Biochemist: The target is a bacterial formylglycine-generating enzyme family protein, or possibly one domain of it: MTYKMPGTLSILVFFVYATSAYAAPPLAAIPYTDPSTGIEFNSIPGGCYLMGDSVGDGDPNERPVHEVCVSAFAIGKTEITNAQYKKFNPEHNSGSSQGSSLQEENQPVVNVTWEDAVAYAEWLSKKSGQNYRLPTEAEWEYAARAGSSQSRFWGNNPDEACKYANVADMTAKKQWAKWTSFTCDDGYAVSAPAGSFLPNSYGLFDVLGNAWEWCEDVYNSEAYTKLPKNNPVYNGSGEYRVMRGGGWSNGPLGIRSSHRVGLSPDFGHHALGFRLVKTAP

The starting design is a 68-residue minibinder: MRKKLEELSYEELIEIILYADPDGDYPDFTKEELIEALESNPDLFEEVKEIAKELGKERALEIIEKAE

Where do they meet?

Structural biologist: Mostly on target loops rich in aromatic residues, beside a stretch of strand. The binder's second helix lies along the target's Tyr219, Tyr240, Val261 and Phe267, while its third reaches Ser249, Asn250, His269 and His270. Every structure and outcome here is computed rather than measured.

Biochemist: Is mutating the binder's Phe29 to Met expected to enhance or reduce affinity?

Structural biologist: It is expected to enhance it, and this becomes the running best. Phe29, in a loop, has no steady contact with the target, whereas Met29 rests against the target's Trp176 and Trp179. A flexible, sulfur-containing chain probably fits those rings more easily.

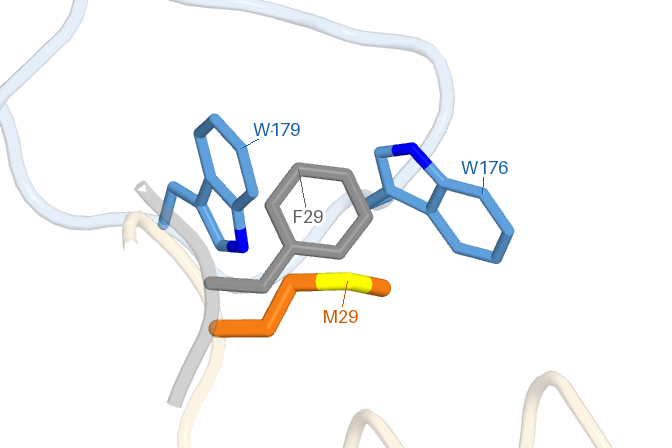
Phe29 to Met beside the target's Trp176 and Trp179, with the old side chain gray, the new one orange and target residues blue. Dashes in these pictures mark polar contacts in a single prediction; the text counts only contacts that most of the models share.

Biochemist: Would ordering Glu15 to Lys with Glu33 to Arg give me a better binder?

Structural biologist: No, a far worse one is predicted, with no reliable placement on the target. Glu15 hydrogen-bonds to the target's Tyr240 and Ser264, and Glu33, in the fourth helix, to its Trp179. Positive side chains cannot accept those bonds, though either mutation could be responsible.

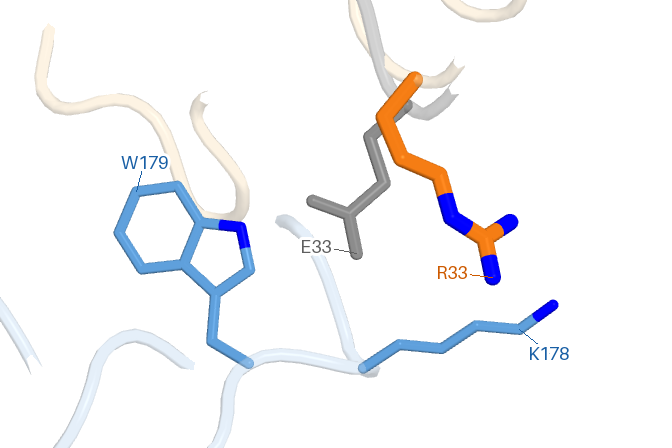
Glu33 to Arg, laid onto the earlier design's pose, near the target's Lys178 and Trp179.

Biochemist: Would Asp28 to Asn be a gain or a loss?

Structural biologist: A large predicted loss, leaving the binding position uncertain. Asp28, in the third helix, touches the target's Trp179 and hydrogen-bonds to its Ser249 and Asn250. Asn is about the same size, so the charge, or having both oxygens as acceptors, seems to matter.

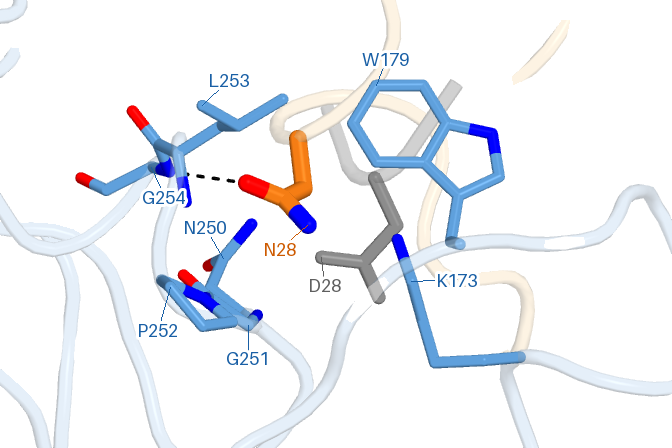
Asp28 to Asn near the target's Trp179, Asn250 and Gly251.

Biochemist: Does Pro27 to Phe make it bind better?

Structural biologist: Yes, predicted binding goes up, and the mutation is kept. Among target residues, Pro27 reaches only Trp212, while Phe27 also meets Met243, Val261, Leu263 and His269. Filling this largely hydrophobic pocket apparently outweighs small losses elsewhere, such as Met29's contact with the target's Trp179.

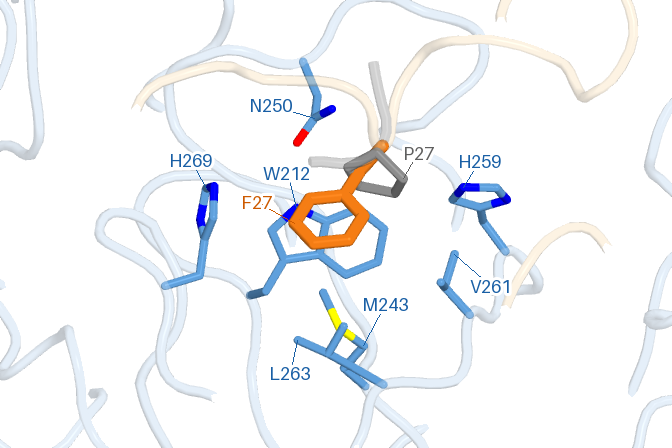
Pro27 to Phe among the target's Trp212, Met243, Val261, Leu263 and His269.

Biochemist: How does Asp25 to Asn affect affinity?

Structural biologist: Predicted affinity falls sharply, and no dependable complex emerges. Asp25, also in the third helix, hydrogen-bonds to the target's Ser249. Asn could in principle do so too, so that contact doesn't explain the size of the drop.

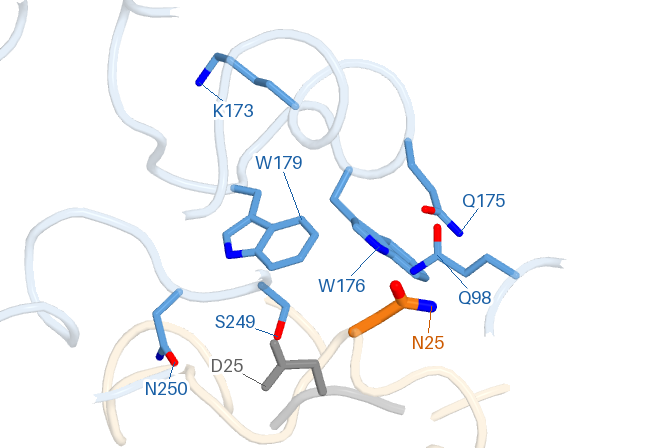
Asp25 to Asn near the target's Trp179, Ser249 and Asn250.

Biochemist: Is Tyr10 to Gln with Phe27 to Leu expected to enhance or reduce affinity?

Structural biologist: To reduce it greatly, with the docking left in doubt. Tyr10, in the second helix, leans on the target's Val261, and Phe27 occupies the pocket beside it. Removing both rings probably costs hydrophobic contact, but their shares can't be separated.

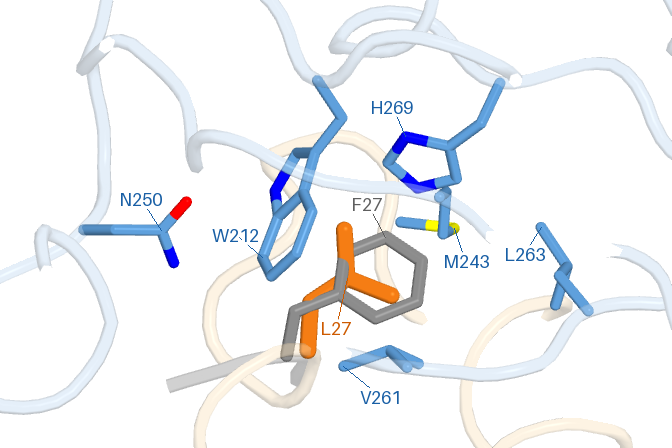
Phe27 to Leu among the target's Trp212, Met243, Leu263 and His269.

Biochemist: Would ordering Phe27 to Tyr alone get me a better binder?

Structural biologist: No, the prediction is far worse, without a trustworthy pose. Tyr adds only a hydroxyl, but the pocket formed by the target's Trp212, Met243 and Leu263 may offer it neither room nor a hydrogen-bond partner.

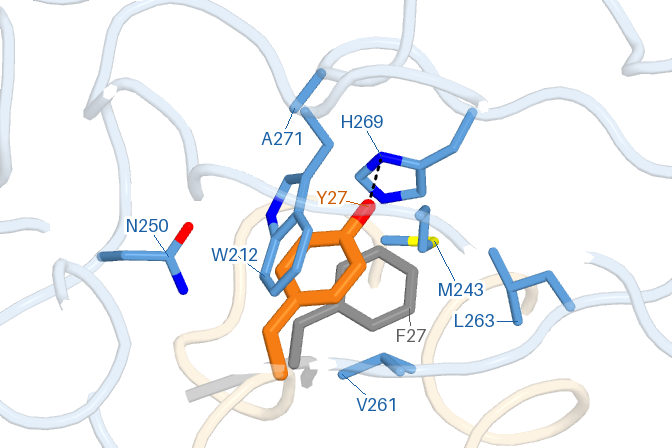
Phe27 to Tyr among the target's Trp212, Met243, Leu263 and Ala271.

Biochemist: Would Glu11 to Lys with Gly24 to Ala be a gain or a loss?

Structural biologist: A heavy computed loss, and the binder finds no convincing position. Glu11 lies against the target's Tyr240 and hydrogen-bonds to its Tyr219 and the backbone of its Gly262. Gly24's backbone bonds to the target's His269. Reversing Glu11's charge is a plausible cause, but this step doesn't isolate it.

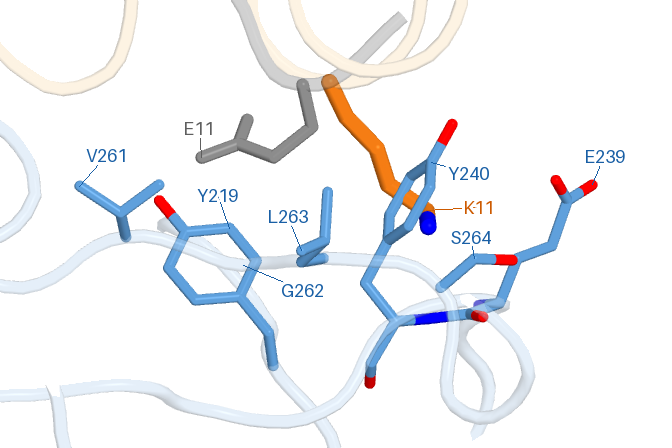
Glu11 to Lys, laid onto the earlier design's pose, near the target's Tyr219, Tyr240 and Gly262.

Biochemist: Does Glu47 to Lys improve binding?

Structural biologist: Yes, modelled binding rises, giving a new running best. Neither side chain at this fifth-helix position steadily touches the target. Elsewhere, Glu15 trades its hydrogen bond to the target's Tyr240 for contacts with Leu263 and Ser264. Any effect is presumably indirect, and the contacts don't account for it.

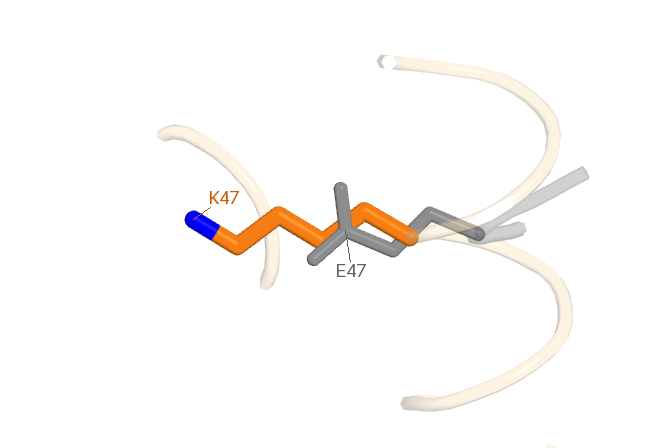
Glu47 to Lys, with no target residue close enough to be drawn.

Biochemist: What does Arg2 to Lys do to affinity?

Structural biologist: Nothing discernible is predicted, so Arg2 stays. The mutation preserves the charge at a first-helix position where neither residue engages the target.

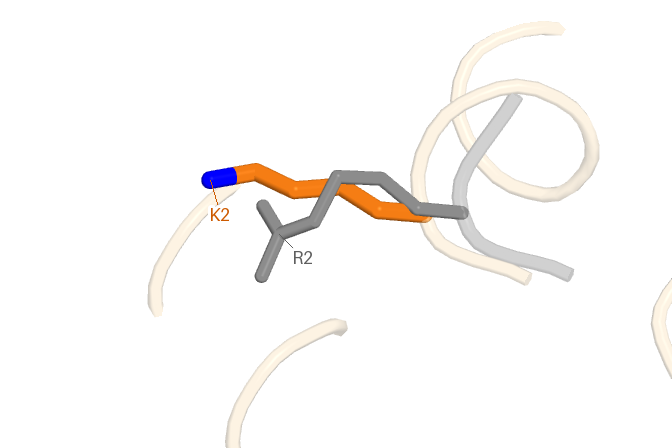
Arg2 to Lys, with no target residue near enough to show.

Biochemist: Is Phe27 to Asn with Met29 to Val expected to be enhancing or reducing?

Structural biologist: Strongly reducing in the prediction, and the binder shifts. Asn27 keeps the target's Trp212, touches Val261 and bonds through its own backbone to His259, but loses Met243, Leu263 and His269. Val29 gives up the target's Trp176 and only grazes Trp179. The binder's Pro22 also loses its backbone bonds to the target's His269 and His270. Both replacements probably cover too little hydrophobic surface, though neither can be blamed alone.

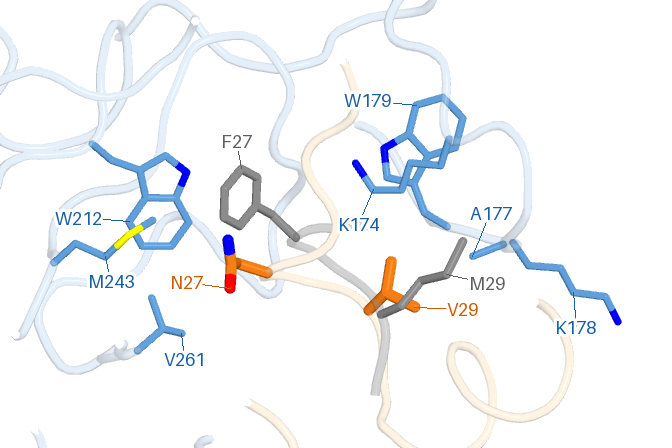
Phe27 to Asn and Met29 to Val near the target's Trp179, Trp212, Met243 and Val261.

Biochemist: Would ordering the reversion, Phe27 to Pro, give me a better binder?

Structural biologist: No, a much worse one by prediction, with no settled pose. Pro is tolerated in the starting design, but here it presumably leaves unfilled the space that Phe occupies against the target's Met243, Leu263 and His269.

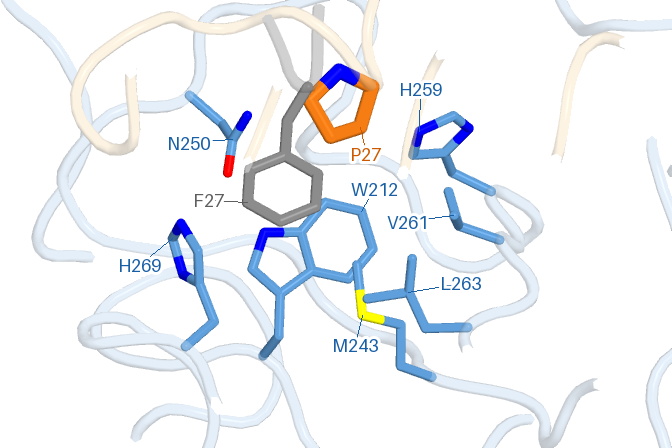
Phe27 to Pro among the target's Trp212, Met243, Leu263 and His269.

Biochemist: Would Glu11 to Ile be a gain or a loss?

Structural biologist: A large predicted loss, despite a little new contact elsewhere. Ile11 still touches the target's Tyr240 but loses Gly262 and the hydrogen bond to Tyr219. Together with the earlier Lys variant, this suggests the position favors Glu's reach and carboxylate.

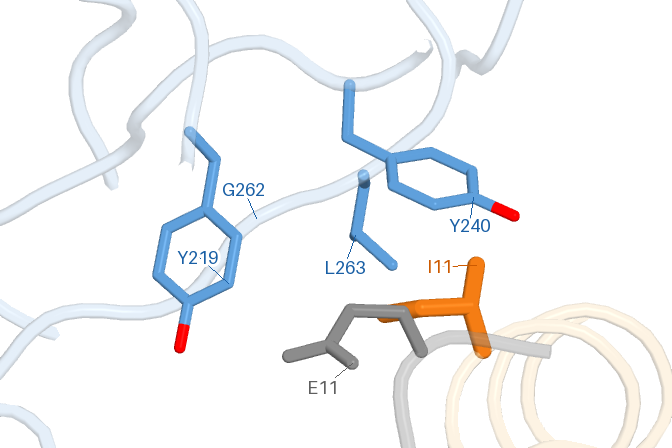
Glu11 to Ile near the target's Tyr219, Tyr240 and Gly262.

Biochemist: Does Ile14 to Leu with Asp25 to Asn make it bind better?

Structural biologist: Yes, predicted binding improves, and both are carried forward. Ile14, in the second helix, only brushes the target's Leu263, while Leu14 sits against it, perhaps because it branches farther from the backbone. Asn25 keeps the target's Trp179 and gives up the salt bridge Asp25 now makes with Lys173. Its backbone bonds to the target's Gln175, and its side chain to the backbone of Ser249.

Asp25 to Asn alone is predicted to be very damaging in the earlier design, so its effect may depend on context. Leu14, Lys47 or both could make the difference, and neither new mutation gets sole credit.

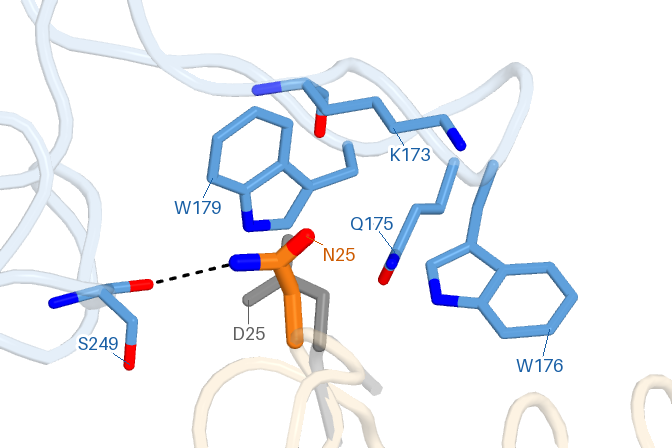
Asp25 to Asn near the target's Lys173, Gln175, Trp179 and Ser249.

Biochemist: How does Glu15 to Met affect affinity?

Structural biologist: Computed affinity decreases, so Glu15 stays. Met keeps the target's Phe267 but loses Leu263 and the hydrogen bonds to Ser264's side chain and backbone. Those bonds seem to be worth more than removing a negative charge near the target's Asp266, which also fits the earlier Lys variant.

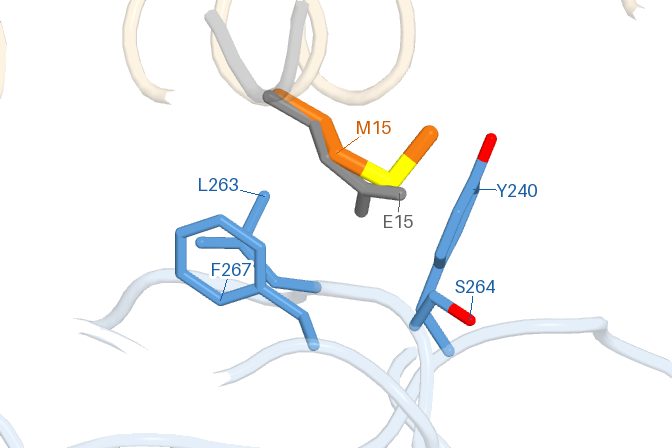
Glu15 to Met near the target's Leu263, Ser264 and Phe267.

Biochemist: Is Gly24 to Pro expected to enhance or reduce affinity?

Structural biologist: It is expected to enhance it, and becomes the running best. Gly24 hardly reaches the target's Gln175, whereas Pro24 nestles against its Trp248, Ser249 and His270 and makes a backbone hydrogen bond to Ser249, as Asn25 loses its bond there. The ring adds contact and may stiffen the start of the third helix. Since a side chain fits here, the earlier Ala24 may not be what hurts that double mutant.

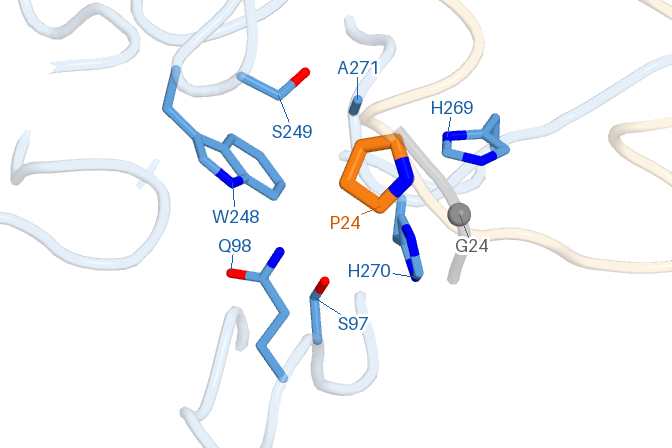
Gly24 to Pro, with the old binder laid onto the new pose, near the target's Trp248, Ser249 and His270.

Biochemist: Which design is best overall?

Structural biologist: That one, carrying Leu14, Pro24, Asn25, Phe27, Met29 and Lys47. It is predicted to bind far better than the start, with a confidently modelled interface. Its sequence is: MRKKLEELSYEELLEIILYADPDPNYFDMTKEELIEALESNPDLFEKVKEIAKELGKERALEIIEKAE

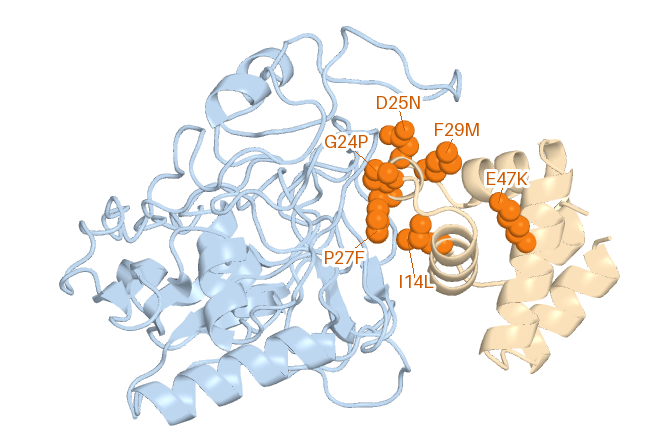
The whole final complex, with the target pale blue, the binder pale orange and side chains that differ from the start as orange spheres.

Biochemist: So what does this target want from a binder?

Structural biologist: The predictions favor closely fitted hydrophobic side chains alongside specific acidic ones. The binder's Phe27 fills the pocket of the target's Trp212, Met243, Leu263 and His269. Pro24 suits the target's Trp248 and His270, and Met29 its Trp176 and Trp179. Along the binder's second helix, Tyr10, Leu14, Leu18 and Tyr19 cover the target's Val261, Leu263 and Phe267, though none is tested alone.

For hydrogen bonds, they favor Glu11 toward the target's Tyr219, Glu15 toward its Ser264 and Asp28 toward its Asn250. They argue against neutralizing or reversing those charges, and against a smaller residue or an added hydroxyl at binder position 27. The choice between Asp and Asn at position 25 appears to depend on the rest of the binder.